# Nanobody substitutions against a YCII-related protein

The target is a YCII-related domain-containing protein from Rhodobacterales.

Target sequence: MIEKSIEIYYDVSTILHAPGGDLLAALEFRNDALEVIDAALEDAGAGEWEGAEIGTDPLTGAPEVNFGFAVDDFDLAEAIVRAAVADTPYVGIREIRRSEQGAPHYA

Starting nanobody, numbered sequentially along its chain: EVQLVESGGGLVQPGGSLRLSCAASGGDLSSYVIGWFRQAPGKEREFVAAILRRGGNPAYADSVKGRFTISADNSKNTAYLQMNSLKPEDTAVYYCAKLNRRGYHDWGQGTLVTVSS

All structures and effects described here come from computer prediction rather than measurement.

## CDR1 and the target's D43 and A44

Problem: The binder's L29, in CDR1, has no lasting contact with the target. What does L29I do?

Solution: The variant is a better predicted binder and becomes the parent. I29 makes no lasting contact either, so any benefit is presumably indirect, perhaps through the loop's shape.

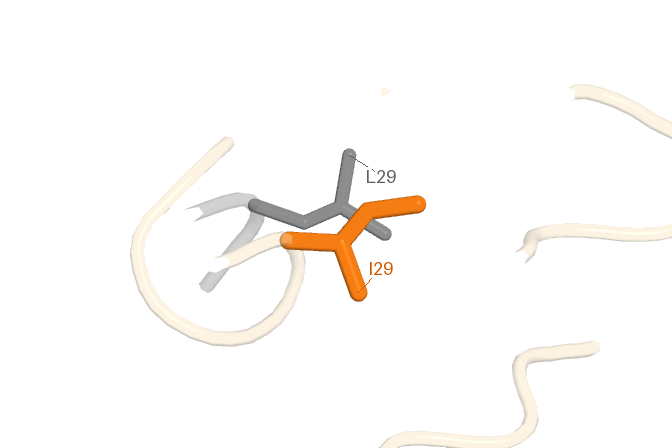
L29I has no target residue near enough to draw; close-ups show old side chains in gray, new ones in orange and target residues in blue. Dashes in these pictures mark polar contacts in a single prediction; the text follows the consensus of the predictions, so the two can differ.

Problem: The binder's V33, in CDR1, rests against the target's helical D43 and A44. How does V33I fare?

Solution: It comes out behind in the prediction. I33 keeps these partners, but the binder's L52 loses contact with target A83. The extra bulk may shift the neighboring CDR2.

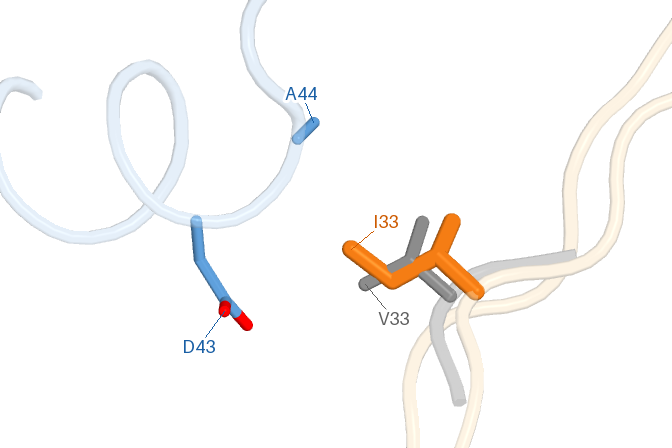
V33I beside target D43 and A44.

## CDR3 and CDR2 along the target's helices

Problem: The binder's N100, in CDR3, forms a backbone-to-backbone hydrogen bond with the target's loop residue G45. What follows from N100Y?

Solution: The prediction hardly moves, and the parent stays. Y100 only grazes target residues E42 to G45. Binder R101 loses its salt bridge to target E42, while binder R102 gains one to E48 and meets A70 and V71. These changes may cancel.

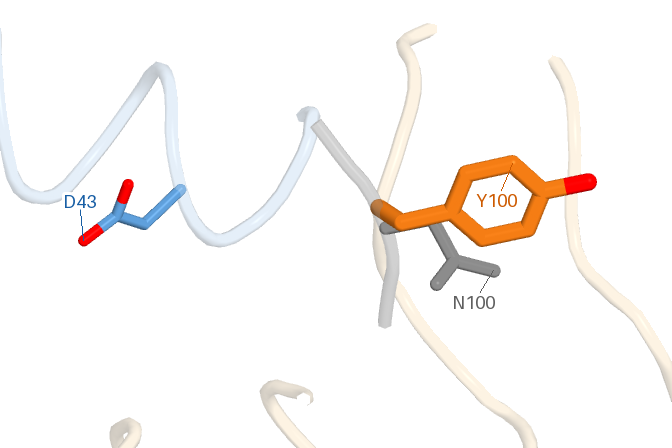
N100Y near target D43.

Problem: The binder's A59, in CDR2, lies against target A79 and I80, and its R101, in CDR3, forms salt bridges with E42 and D43. What happens with A59I and R101N together?

Solution: The result is a large predicted loss, with no reliably placed complex. Isoleucine may crowd the target helix, and asparagine cannot form salt bridges, but the two effects are not separated here.

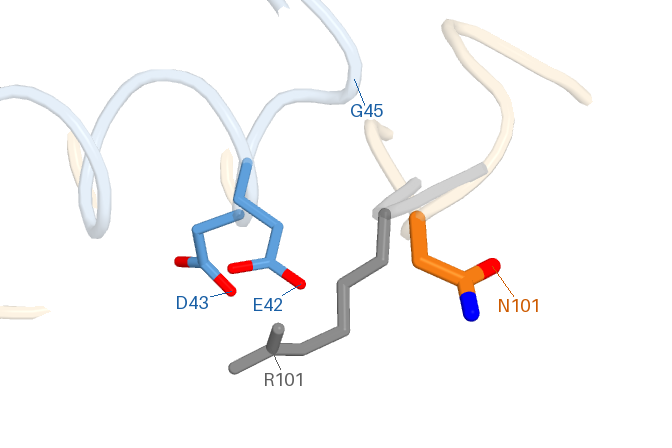
R101N, overlaid on the parent's pose, with target E42, D43 and G45.

Problem: Binder A59 sits against target A79 and I80, while binder L99, in CDR3, contacts A44 and L76. What is the effect of A59L with L99F?

Solution: This variant is a far poorer predicted binder, and its position on the target is uncertain. Both substitutions add bulk where surfaces already meet, so either could overfill its space.

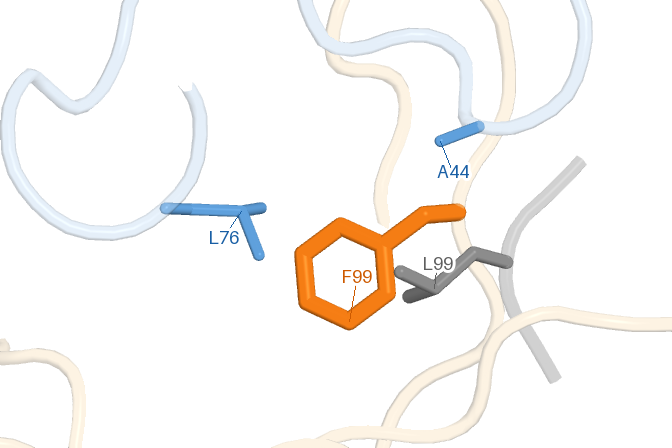
L99F with target A44 and L76.

Problem: Binder N100 bonds to target G45 through its backbone. How does N100F compare with the parent?

Solution: The two are about level in the prediction, so the parent stays. Like tyrosine, F100 merely skims target E42 to G45, and a salt bridge from binder R102 to E48 again replaces that from R101 to E42. An aromatic ring apparently finds no pocket here.

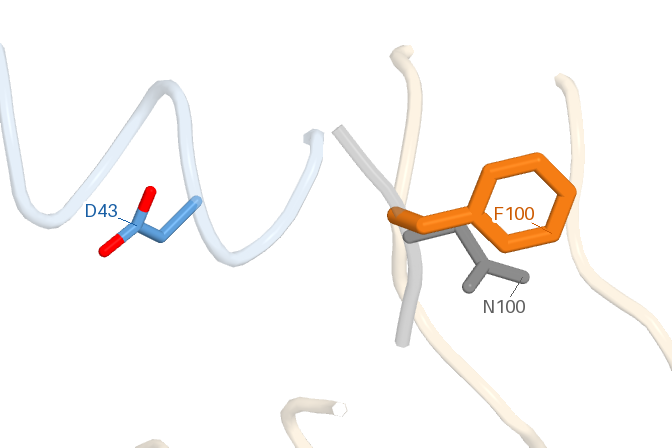
N100F near target D43.

Problem: In CDR2, binder N57 rests on target A83 and hydrogen-bonds to its backbone, while P58 just brushes it. What do N57H and P58V do?

Solution: The pair is strongly disfavored by the calculation, which finds no dependable binding arrangement. Histidine may not reproduce the hydrogen bond, and removing proline may loosen the loop.

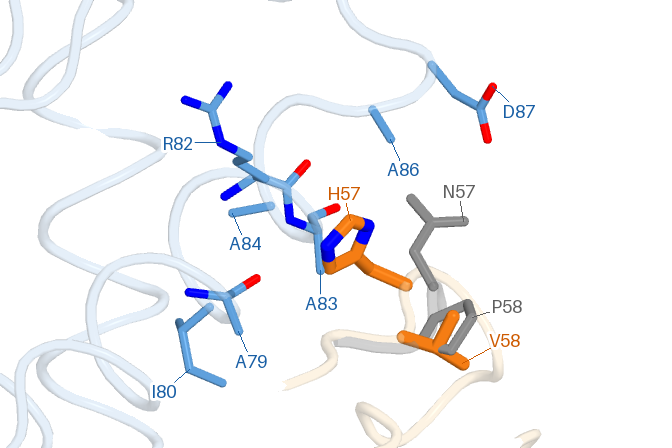
N57H and P58V, overlaid on the parent's pose, near target A79, I80, A83 and A84.

Problem: Binder G55, in CDR2, has no regular target partner, and N100 has its backbone bond to target G45. What comes of G55N with N100E?

Solution: The variant is predicted to bind more tightly and becomes the parent. N55 lightly touches target A83 and A84, and E100 grazes E42 to G45. Binder L52 now reaches A84, and binder R54 lies against A39 and D43. A better-seated CDR2 could explain the gain, though neither substitution is tested alone.

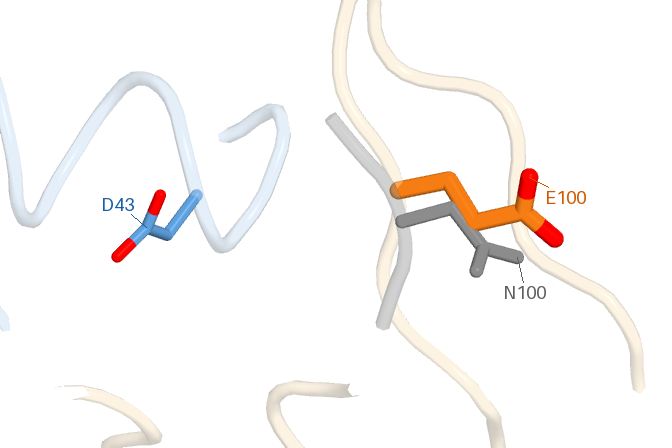
N100E near target D43.

## The loops around the target's D43, G45 and E48

Problem: Binder E100 skims target E42 to G45, and R101 now only brushes G45. How do E100G and R101N fare together?

Solution: Predicted binding is essentially unchanged, and neither is kept. G100 makes a backbone hydrogen bond with target A44, while N101 has no lasting contact. Binder N57 bonds to the backbone of target A86, and binder R102 reaches E48 and D72. The removed side chains seem to contribute little, or these contacts compensate.

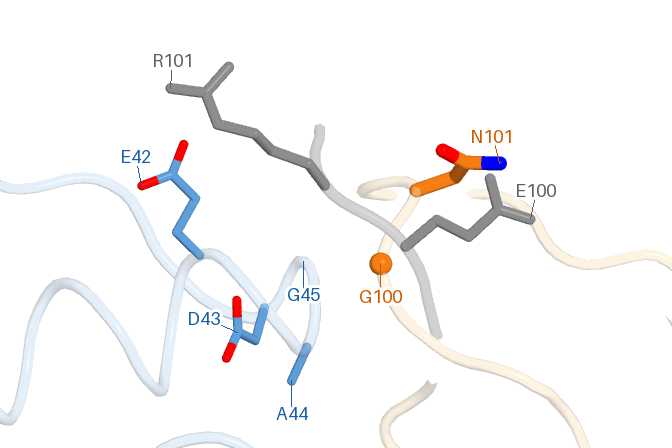
E100G and R101N with target E42, D43, A44 and G45.

Problem: Binder E100 makes only glancing contact with target E42 to G45. What does E100G do alone?

Solution: The calculation shows no real preference, so E100 stays. G100 bonds to target G45 through its backbone, and binder N57 and R102 again reach A86 and E48, respectively. The glutamate side chain appears dispensable.

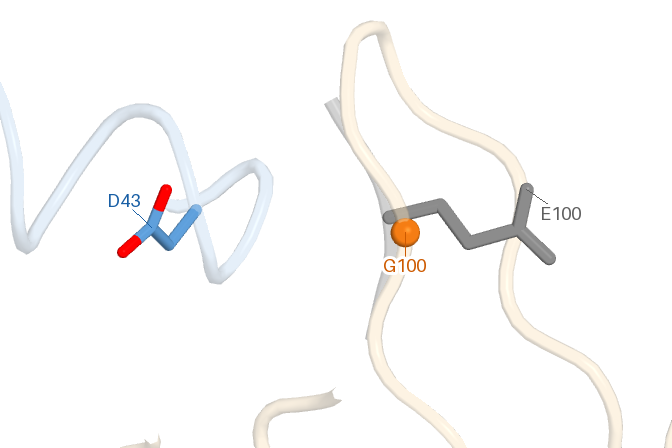
E100G near target D43.

Problem: Binder R54, in CDR2, lies against target A39 and forms a salt bridge with D43, while P58 grazes A83. What is the result of R54H with P58A?

Solution: This is a predicted loss. H54 has no lasting target contact, and A58 still grazes A83. Shorter and mostly uncharged, histidine probably cannot replace arginine's salt bridge, though losing proline may also matter. New contacts from binder R102 to target E48, A70 and D72 do not make up the difference.

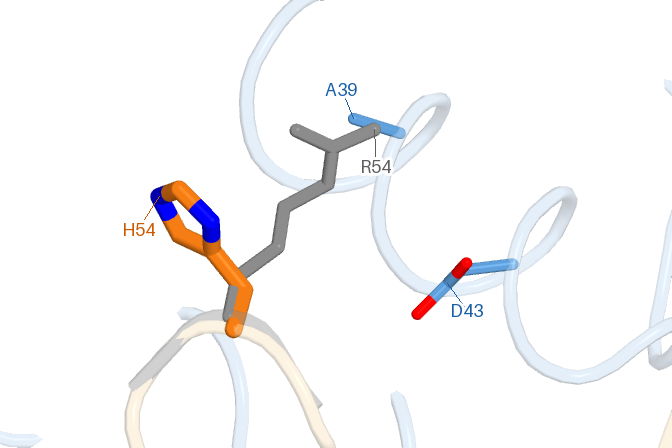
R54H with target A39 and D43.

Problem: Binder D28, in CDR1, has no consistent target contact, and E100 skims target E42 to G45. What about D28S with E100G?

Solution: The variant ties with the parent in the prediction and is not kept. S28 stays clear of the target, and G100 makes the backbone bond to G45. Neither acidic side chain seems needed.

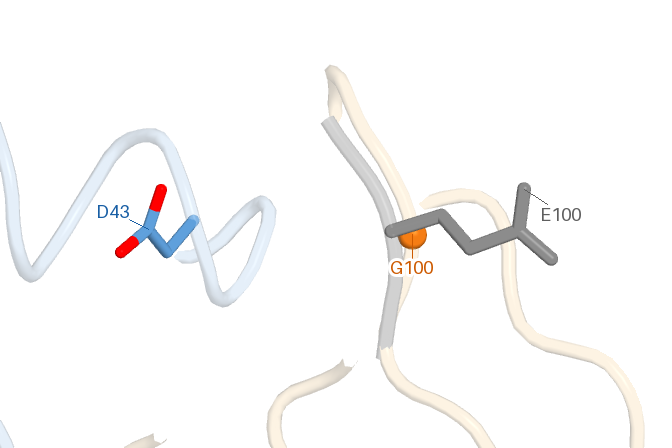
E100G, from the variant that also carries D28S, near target D43.

Problem: In CDR3, binder R102 only brushes target G45, and Y104 has no lasting contact. What do R102H and Y104K change?

Solution: There is little predicted difference, and the parent stays. H102 hydrogen-bonds to the target's strand residue E48, K104 finds no partner, and binder A59 loses contact with target I80. The small gain and loss may balance.

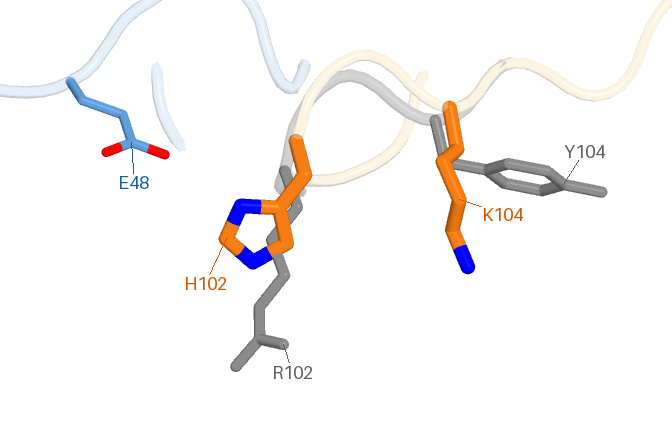
R102H and Y104K, with target E48.

## CDR2 and CDR1 near the target's I80

Problem: Binder P58 grazes target A83, and A59 rests against A79 and I80. How does P58F with A59P fare?

Solution: It comes out far behind in the prediction, with no trustworthy placement on the target. Moving the proline and adding a large ring may distort this stretch of CDR2.

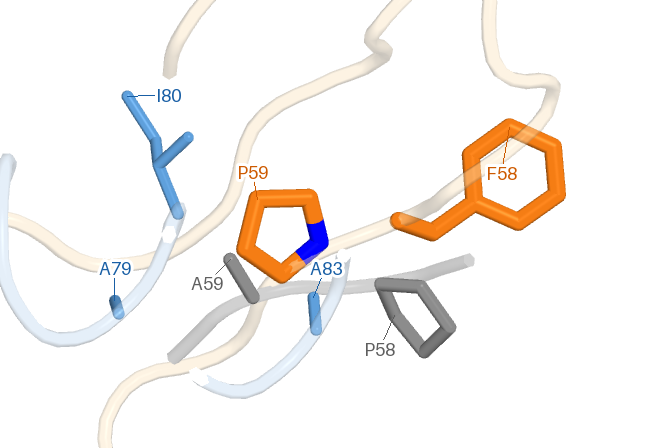
P58F and A59P with target A79, I80 and A83.

Problem: Binder V33 sits against target D43 and A44. What does V33F do?

Solution: The variant is predicted to bind more weakly. F33 keeps both partners and reaches target I80, and binder R101 meets E42, but binder A59 loses I80. As with isoleucine, a larger side chain seems to disturb CDR2's fit.

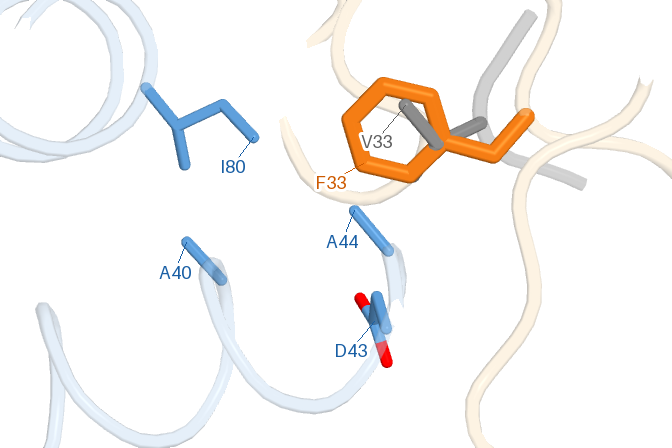
V33F with target A40, D43, A44 and I80.

## CDR3, CDR2 and the target's loops

Problem: Binder R54 contacts target A39 and pairs with the charge of D43, while H105, in CDR3, has no lasting contact. What follows from R54K with H105Y?

Solution: The predicted effect is neutral, and the parent stays. Y105 hydrogen-bonds to the backbone of target A44 and G45 and lies against G45 and L76. Binder R102 gains contacts with G45, E48 and A70. However, K54 only grazes D43, and binder A59 loses I80, so losses in CDR2 may offset gains in CDR3.

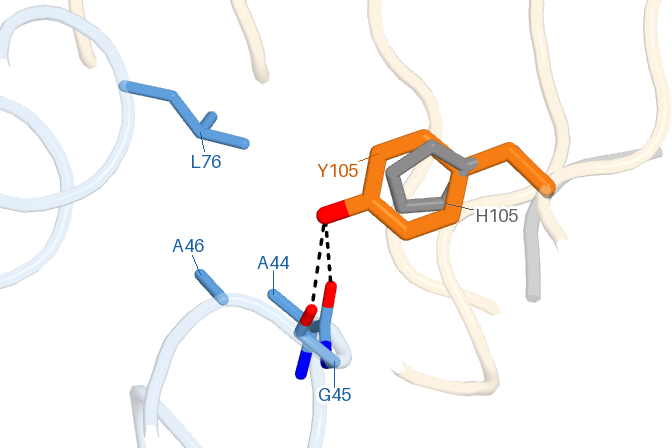
H105Y with target A44, G45, A46 and L76.

Problem: Binder R101 just touches target G45, and H105 has no regular partner. What do R101N and H105Y do together?

Solution: This variant is favored by the calculation and becomes the parent. N101 still just touches G45. Y105 again bonds to the backbone of target A44 and G45 and rests on G45 and L76. Binder R102 reaches G45, E48 and A70, while A59 loses I80. Tyrosine's ring and hydroxyl plausibly help, now with R54 intact, but R101N may share the credit.

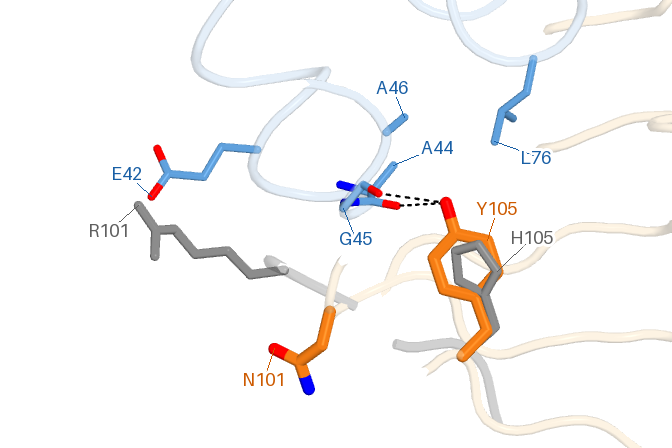
H105Y and R101N with target E42, A44, G45, A46 and L76.

Problem: Binder N57 hydrogen-bonds to target A83, and binder R102 lies across G45 and A70, forming salt bridges with E48 and D72. What is the effect of N57V with R102K?

Solution: The variant is a poorer predicted binder and is dropped. V57 touches A83 but has no polar side chain for the bond. K102 only skims arginine's former partners, perhaps for lack of its reach and broad charged tip, and binder Y105 no longer rests on G45. Either substitution could be responsible.

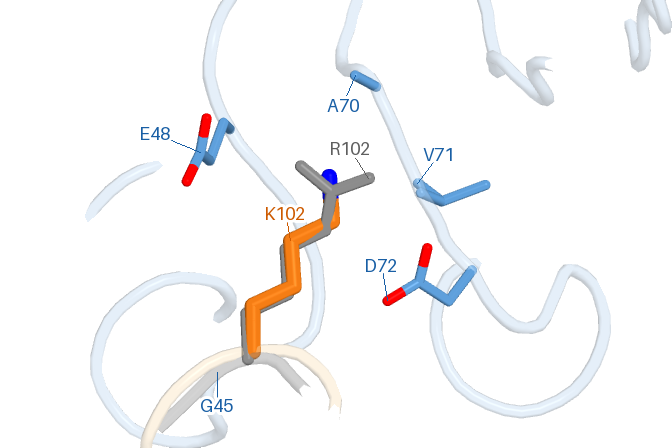
R102K with target G45, E48, A70, V71 and D72.

## What the target wants from a binder

The best design carries L29I, G55N, N100E, R101N and H105Y. It is a far better predicted binder than the start, with a confidently modelled interface.

Final sequence: EVQLVESGGGLVQPGGSLRLSCAASGGDISSYVIGWFRQAPGKEREFVAAILRRNGNPAYADSVKGRFTISADNSKNTAYLQMNSLKPEDTAVYYCAKLENRGYYDWGQGTLVTVSS

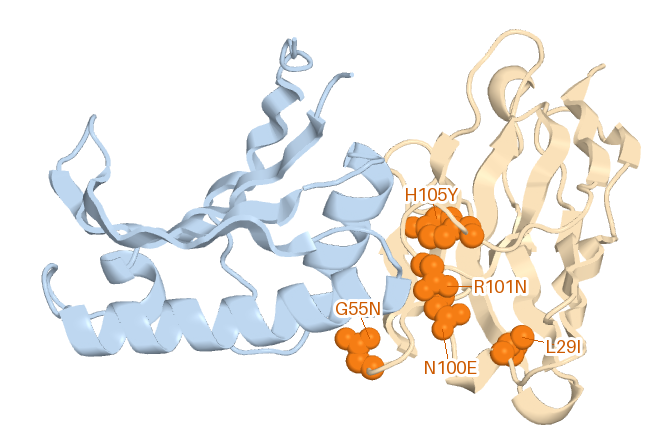
The final complex, with the target pale blue, the binder pale orange and side chains that differ from the start as orange spheres.

The predictions favor closely fitted nonpolar side chains against the target's helices. Binder V33 meets D43 and A44, framework F47 meets D75, L76 and A79, L52 meets I80, A83 and A84, A59 meets A79, and L99 meets A44 and L76. Away from the interface, isoleucine is preferred to leucine at binder position 29.

The target's acidic residues appear to suit arginine: binder R53 and R54 pair with D43, and R102 with E48 and D72. Exposed target backbone suits hydrogen-bonding side chains, with binder N55 and N57 at A83, and Y105 at A44 and G45. Binder position 100 contributes mainly through its backbone and tolerates varied side chains.

The calculations argue against enlarging binder V33, and caution against trading an engaged R54 or R102 for lysine. Every variant that alters binder N57, P58 or A59 also falls behind in the prediction, although each carries a second substitution, so the blame is uncertain.